# A nanobody against a PadR family regulator

The nanobody in this study covers a mixed surface of helices, loops and strands on a PadR family transcriptional regulator from *Streptomyces*. All structures are computed, and each reported effect rests on a prediction of the interface, not on a measurement.

Target sequence: MTLATRAVVTALLARPTDEHYGLEIADAAGLPGGTIYPILIRLERLGWLESRWEDIDPQKEGRPPRRYYRFSEAGAQSATAALNKVDTNRQRRSSFRPQEGSA

Starting nanobody: EVQLVESGGGVVQPGGSLRLSCAASGFTISTHYLYWYRQAAGIERELIASIYSEDFSYYVDSVKGRFTISRDNSENTMYLQMNSLRAEDTGLYYCTAARYNSGRGFSSVTEYWGQGTLVTVSS

The predicted pose of the binder on its target:
């Protein structure tokens, strides 16, 4: 799992049952907006995310519909397990001894 | 009948501690995603903490290291331990529980809300 993908997953795990559109996710993850869609496509292909088009009348709203993403029911559990493996590996790197666990 | 009932709010001095409780009835919290929100006067409600497994909790930066979310499945209750309280922590605190409804594709979500418990941090 890349650092960028980890940032996206971490941001989405704040509220796994909520839906978000791509630029909102990029902002929450601290990523440039142009980098978000390959990550979201990959996570959706894994079955961790699901997506839908916003159901609006573009004439009435004055804008195109957004694509919304959310964890699938099983996806949040899969993402949490993947993050826990990364955290375990970091804790075993004592030779570099950077202090972890600050608030 | 589904209910979430918050308790434990009150008035406390800066630096003090409070423990909020959120008792659930009509459903089992172990099958739900659990959240705490707060609402200060004149501001929209904001998420402050989440819990979905024994190994994963989320906190916003402003409360990280001071607040701890937890749950007790045998008591069907979740908690928010609040330490080192500050004036900006003053507000109504709401607990919520959310679950996916069964379905195909983009499943809908059912979310239950409590009534809120007031926390006031003042000297």
């Amino acid at each position: 799992m890349t650092l960028a993908t980890r940032a996206v997953v971490t941001a989405l795990l704040a509220r796994p049952t909520d839906e978000h559109y791509g630029l909102e996710i990029a902002d929450a993850a601290g990523l440039p907006g142009g980098t978000i869609y390959p990550i979201l496509i990959r996570l959706e292909r894994l079955g961790w995310l699901e997506s839908r088009w916003e159901d609006i009348d573009p004439q009435k709203e004055g804008r195109p519909p957004r694509r919304y993403y959310r964890f699938s029911e099983a996806g949040a559990q899969s993402a949490t397990a993947a993050l826990n493996k990364v955290d375990t590996n970091r804790q075993r790197r004592s030779s570099f001894r950077p202090q972890e666990g600050s608030a | 009948e589904v209910q979430l009932v918050e308790s434990g709010g009150g008035v406390v001095q800066p630096g003090g501690s409070l423990r909020l409780s959120c008792a659930a009835s009509g459903f089992t919290i172990s099958t739900h995603y659990l959240y705490w929100y707060r609402q200060a006067a004149g501001i929209e409600r904001e998420l402050i903490a989440s819990i979905y497994s024994e190994d994963f909790s989320y906190y916003v930066d402003s409360v990280k290291g001071r607040f701890t979310i937890s749950r007790d499945n045998s008591e069907n209750t979740m908690y928010l331990q609040m330490n080192s309280l500050r004036a900006e922590d003053t507000g109504l605190y709401y607990c919520t529980a959310a679950r996916y409804n069964s379905g195909r594709g983009f499943s809908s979500v059912t979310e239950y809300w409590g009534q809120g418990t007031l926390v006031t941090v003042s000297s």

Numbering runs sequentially along each chain, without an antibody scheme. Target residues are marked as such, and all others belong to the nanobody. Each step is compared with the parent sequence, the best design up to that point.

## CDR3 and CDR1 at the target's loop and strands

Step 1, A98G, is predicted to be unfavorable for binding. A98 in CDR3 rests against target T17, and the glycine variant cannot be placed reliably. Losing the methyl group may both remove a contact and loosen the base of CDR3. Alanine stays.

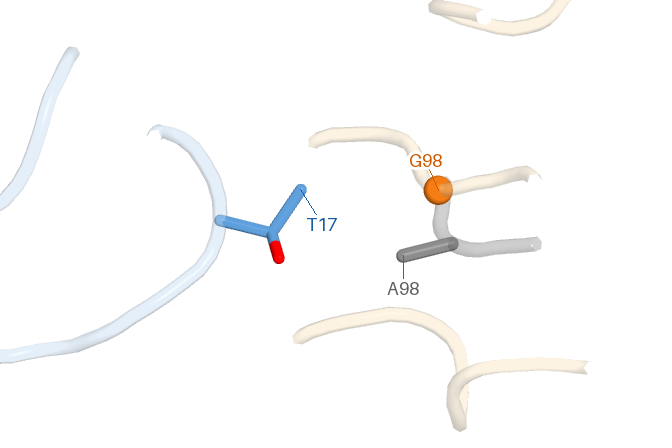
A98G beside target T17, with the old side chain in gray, the new one in orange and the target in blue. Dashes in these pictures mark polar contacts in a single prediction; the text follows the consensus of the predictions, so the two can differ.

Step 2 is F106W, and its computed consequence for complex formation is a loss. F106 in CDR3 lies across target E19, E50, S51, R52 and R70. The tryptophan variant has no dependable binding geometry, so the contacts cannot show whether the larger ring is at fault. The parent sequence is unchanged.

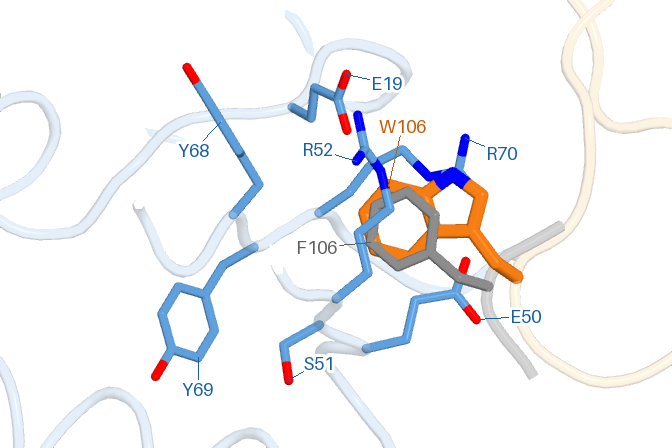
F106W among target E19, E50, R52 and R70.

Step 3 combines Y33S with F106Y, and the pair greatly boosts predicted affinity. Y33 in CDR1 leans on target P16 and T17, whereas S33 makes no lasting contact. Y106 stays against the target's strands and adds a hydrogen bond to target E19, a natural partner for a hydroxyl. Elsewhere, the S57 backbone gains a hydrogen bond to target N84, and Y100 loses one to the backbone of target F71.

Removing a bulky ring may let the nanobody settle differently, and the new hydroxyl may help, but this step cannot separate the two. Both replacements enter the parent sequence.

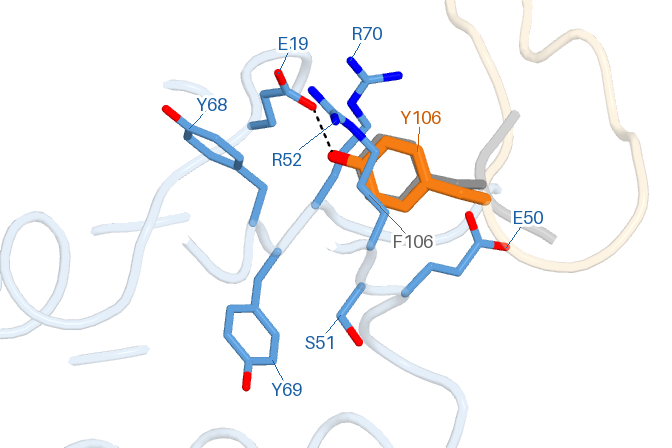
F106Y among target E19, E50, R52 and R70.

Step 4, E111Y, is expected to weaken the complex. In the parent sequence, E111 of CDR3 touches target T17 and hydrogen bonds to it. With tyrosine the nanobody shifts, and Y111 only grazes target L83, N84 and Q91. Y35 and V109 both lose contact with target T17, and the bond from S57 to target N84 disappears. Glutamate seems to help position the nanobody on this loop, and it is retained.

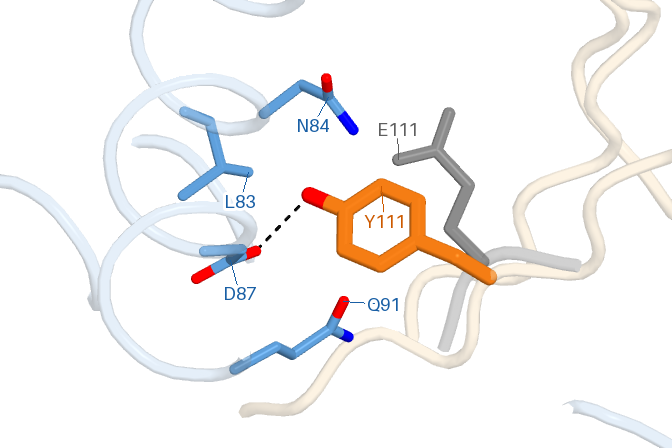
E111Y near target L83, N84, D87 and Q91, with the old binder laid onto the new pose.

## CDR2 along the helix, with the flank of CDR3

Step 5, Y52R, is predicted to be strongly unfavorable for binding. Y52 in CDR2 lies against target A76, Q77 and T80, and no reliable complex emerges with arginine. A flexible, charged side chain is probably a poor substitute for a ring on this uncharged stretch of helix. The replacement is dropped.

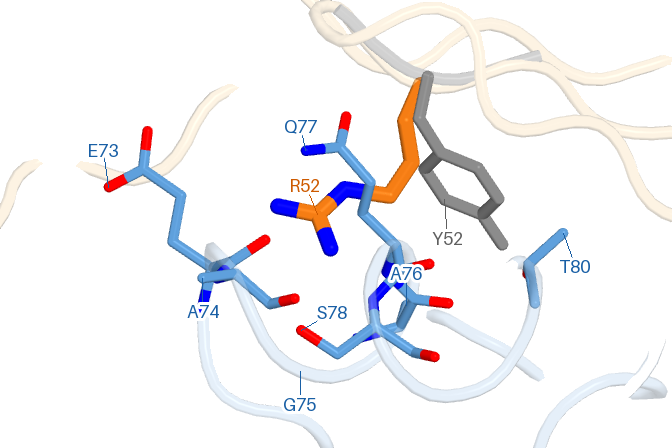
Y52R near target A76, Q77 and T80, with the variant laid onto the earlier design's pose.

Step 6 pairs Y52Q with E111S, and the modelled result is a large loss in complex formation. The pair removes both the ring on the target helix and the carboxylate at target T17, leaving the nanobody's placement uncertain. Glutamine offers no aromatic face and serine has little reach, so either could be responsible. Neither is kept.

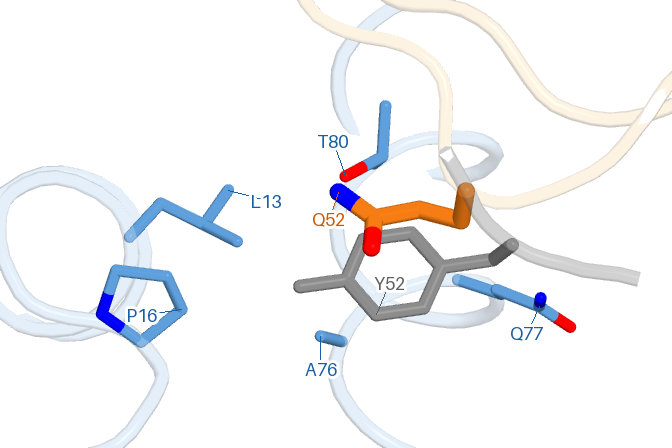
Y52Q with target L13, P16, A76, Q77 and T80.

Step 7, F56S with V109S, severely compromises predicted affinity. F56 in CDR2 touches target Q77 and A81, while V109 in CDR3 sits against target T17 and R70. The double variant finds no convincing fit. Loss of nonpolar packing is a plausible cause, although the share of each serine is unknown. The parent sequence stands.

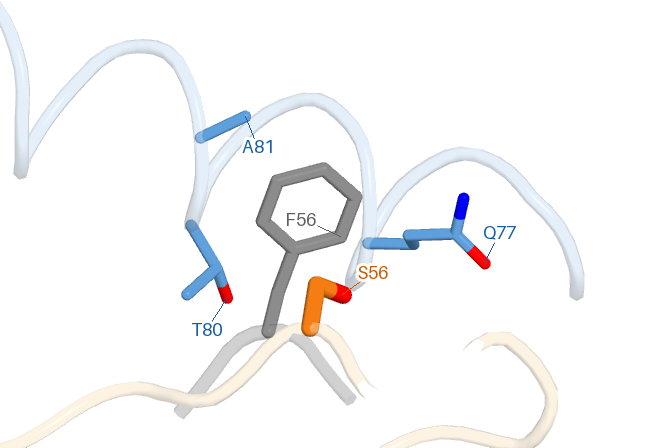
F56S beside target Q77, T80 and A81.

Step 8, E54N, is expected to strengthen the complex. E54 in CDR2 contacts target Q77 and hydrogen bonds to it through the backbone; N54 keeps the contact without that bond. Y52 gains a hydrogen bond to target T80, while S57 loses its bond to target N84. A shorter, neutral amide may seat CDR2 more comfortably along the helix. N54 is carried forward.

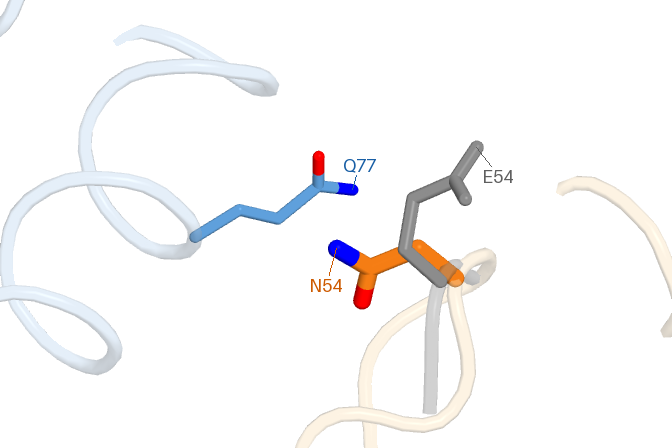
E54N beside target Q77.

## Aromatic side chains on the strands and helices

Step 9, Y106F, is predicted to be neutral for binding. Phenylalanine gives up the hydrogen bond to target E19 but covers the same residues. Y100 gains a bond to the backbone of target P16, and framework L47 loses contact with that proline. The hydroxyl thus appears dispensable here. This points toward Y33S as the larger contributor in step 3, though the parent sequence has since changed. Y106 remains.

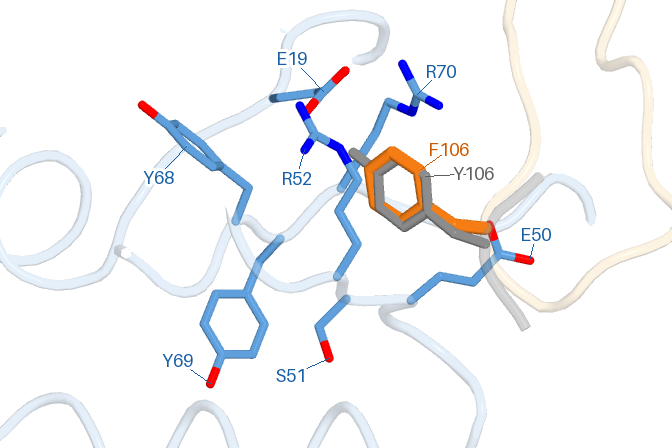
Y106F among target E19, E50, R52 and R70.

Step 10, Y58F, makes no appreciable difference to computed complex formation. Y58 in CDR2 rests on target L13, and phenylalanine keeps that contact while also reaching target L83. These leucines presumably need only the nonpolar ring that both residues provide. The replacement is not adopted.

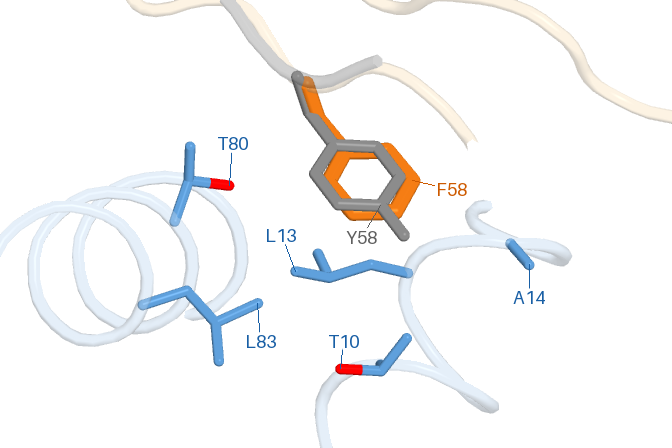
Y58F with target L13, A14, T80 and L83.

Step 11, Y106W, spares predicted affinity. Tryptophan covers the same patch and extends to target Y69, but lacks the hydrogen bond to target E19. Y100 also loses contact with target S72. The site apparently has room for a larger ring, so the loss in step 2 probably depends on the surrounding nanobody sequence and not on size alone. The parent sequence keeps tyrosine.

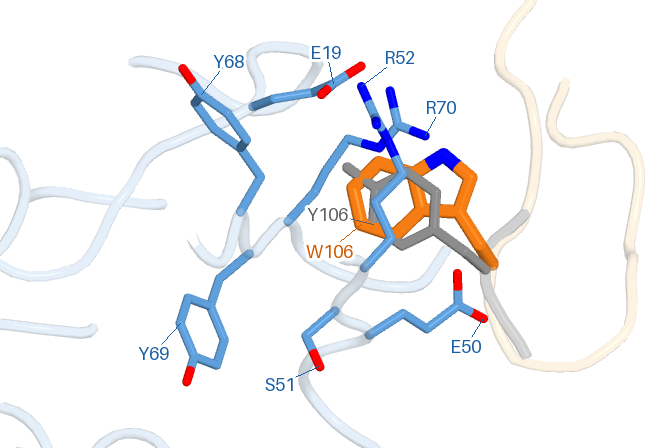
Y106W among target E19, E50, R52, Y69 and R70.

Step 12, F56I, is expected to tighten the complex. F56 now touches target A81, whereas isoleucine settles on target T80. N54 gains a hydrogen bond to target Q77, and Y58 comes into contact with target T80. A compact, branched side chain may let its neighbors approach the helix while preserving nonpolar contact, which the serine of step 7 would offer poorly. I56 joins the parent sequence.

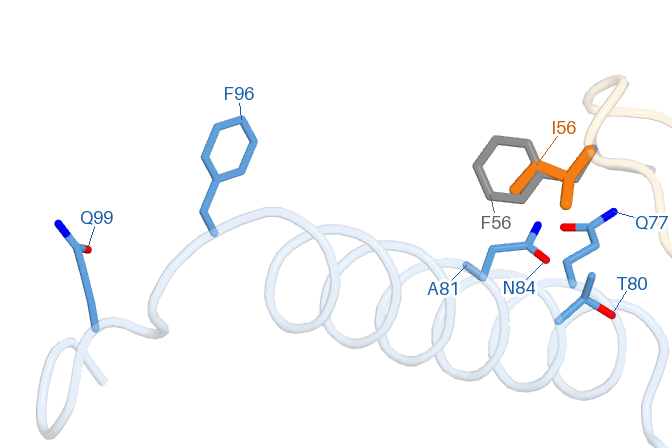
F56I beside target Q77, T80, A81 and N84.

## The CDR3 loop and the rim of the interface

Step 13, S102R, is neutral for modelled binding. Neither serine nor arginine makes a persistent contact with the target from this CDR3 position. The added bulk and charge probably stay in solvent, and serine is retained.

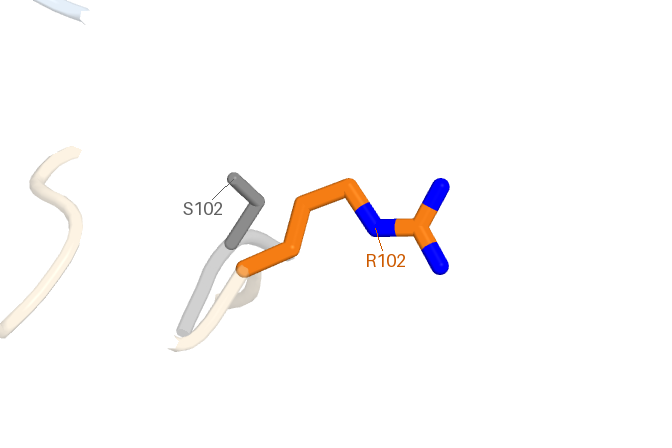
S102R, with no target residue close enough to be drawn.

Step 14 is V109I, with essentially no predicted consequence for complex formation. Isoleucine meets target T17 and R70 just as valine does, so its extra carbon finds no new partner. A salt bridge from framework E44 to target R15 is lost, which the local contacts do not explain. Valine stays.

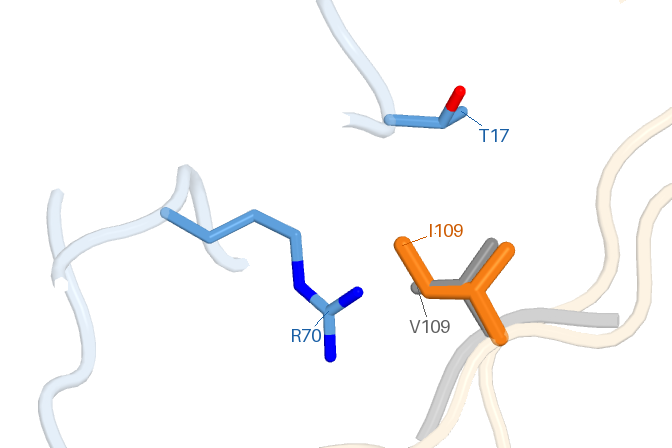
V109I beside target T17 and R70.

Step 15, Y100N, leaves computed affinity about where it is. Y100 lies against target S72 and E73. Asparagine keeps the latter contact and hydrogen bonds to the backbone of target F71, which may offset the reduced packing. The parent sequence is unchanged.

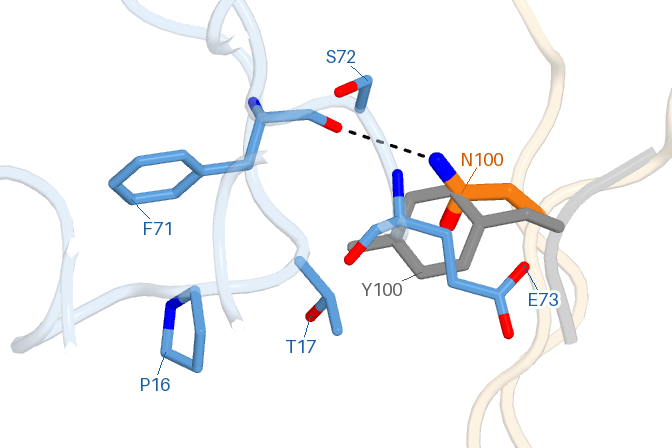
Y100N with target P16, T17, F71, S72 and E73.

Step 16, S57D with G105L, is expected to weaken the complex greatly. S57 in CDR2 only brushes target T80 and N84, and G105 in CDR3 scarcely reaches target E50, yet the variant has no trustworthy placement. Such light contacts do not explain the loss. Aspartate may bring an unwelcome charge to the helix, or leucine may prevent a loop conformation that glycine allows. Neither replacement is kept.

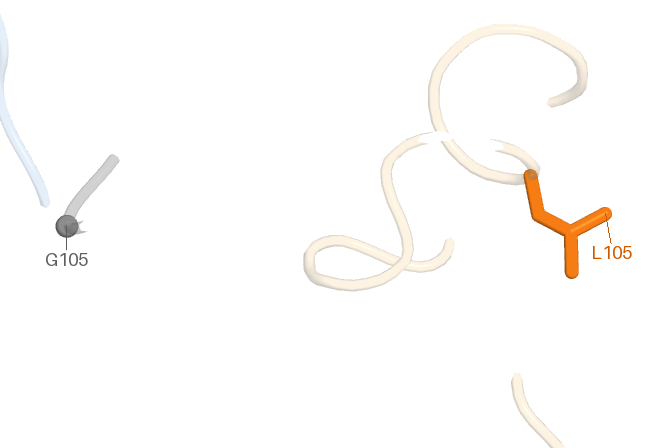
G105L, with the variant laid onto the earlier design's pose and no target residue close enough to be drawn.

## The interface as a whole

The best design carries Y33S, E54N, F56I and F106Y. Its predicted binding is far better than that of the starting nanobody, and its interface is modelled with confidence.

Final sequence: EVQLVESGGGVVQPGGSLRLSCAASGFTISTHSLYWYRQAAGIERELIASIYSNDISYYVDSVKGRFTISRDNSENTMYLQMNSLRAEDTGLYYCTAARYNSGRGYSSVTEYWGQGTLVTVSS

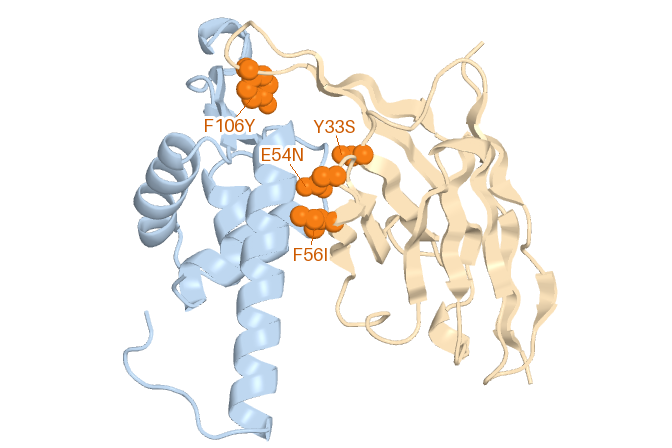
The whole final complex, with the target in pale blue, the binder in pale orange and side chains that differ from the start as orange spheres.

On the helix bearing target Q77 and T80, the predictions favor uncharged CDR2 side chains that combine packing with hydrogen bonds. Y52 supplies a ring and a bond to target T80, S53 and N54 bond to target Q77, and I56 adds compact nonpolar contact. Either tyrosine or phenylalanine serves at position 58, against target L13.

On the target's strands, they favor an aromatic residue at position 106, where all three rings tried perform alike in the improved sequence. Its neighbor S107 hydrogen bonds to target E50 and R70. Target T17 is held by Y35, valine or isoleucine at 109, and a hydrogen bond from E111. Framework E44 and K64 form salt bridges with target R15 and D87, respectively, though neither position is varied here.

Positions 100 and 102 tolerate the replacements tried, and the better designs do without a ring at 33. The predictions argue against glycine at 98, arginine at 52 and tyrosine at 111. They also disfavor three pairs whose members are not tested alone: Y52Q with E111S, F56S with V109S, and S57D with G105L.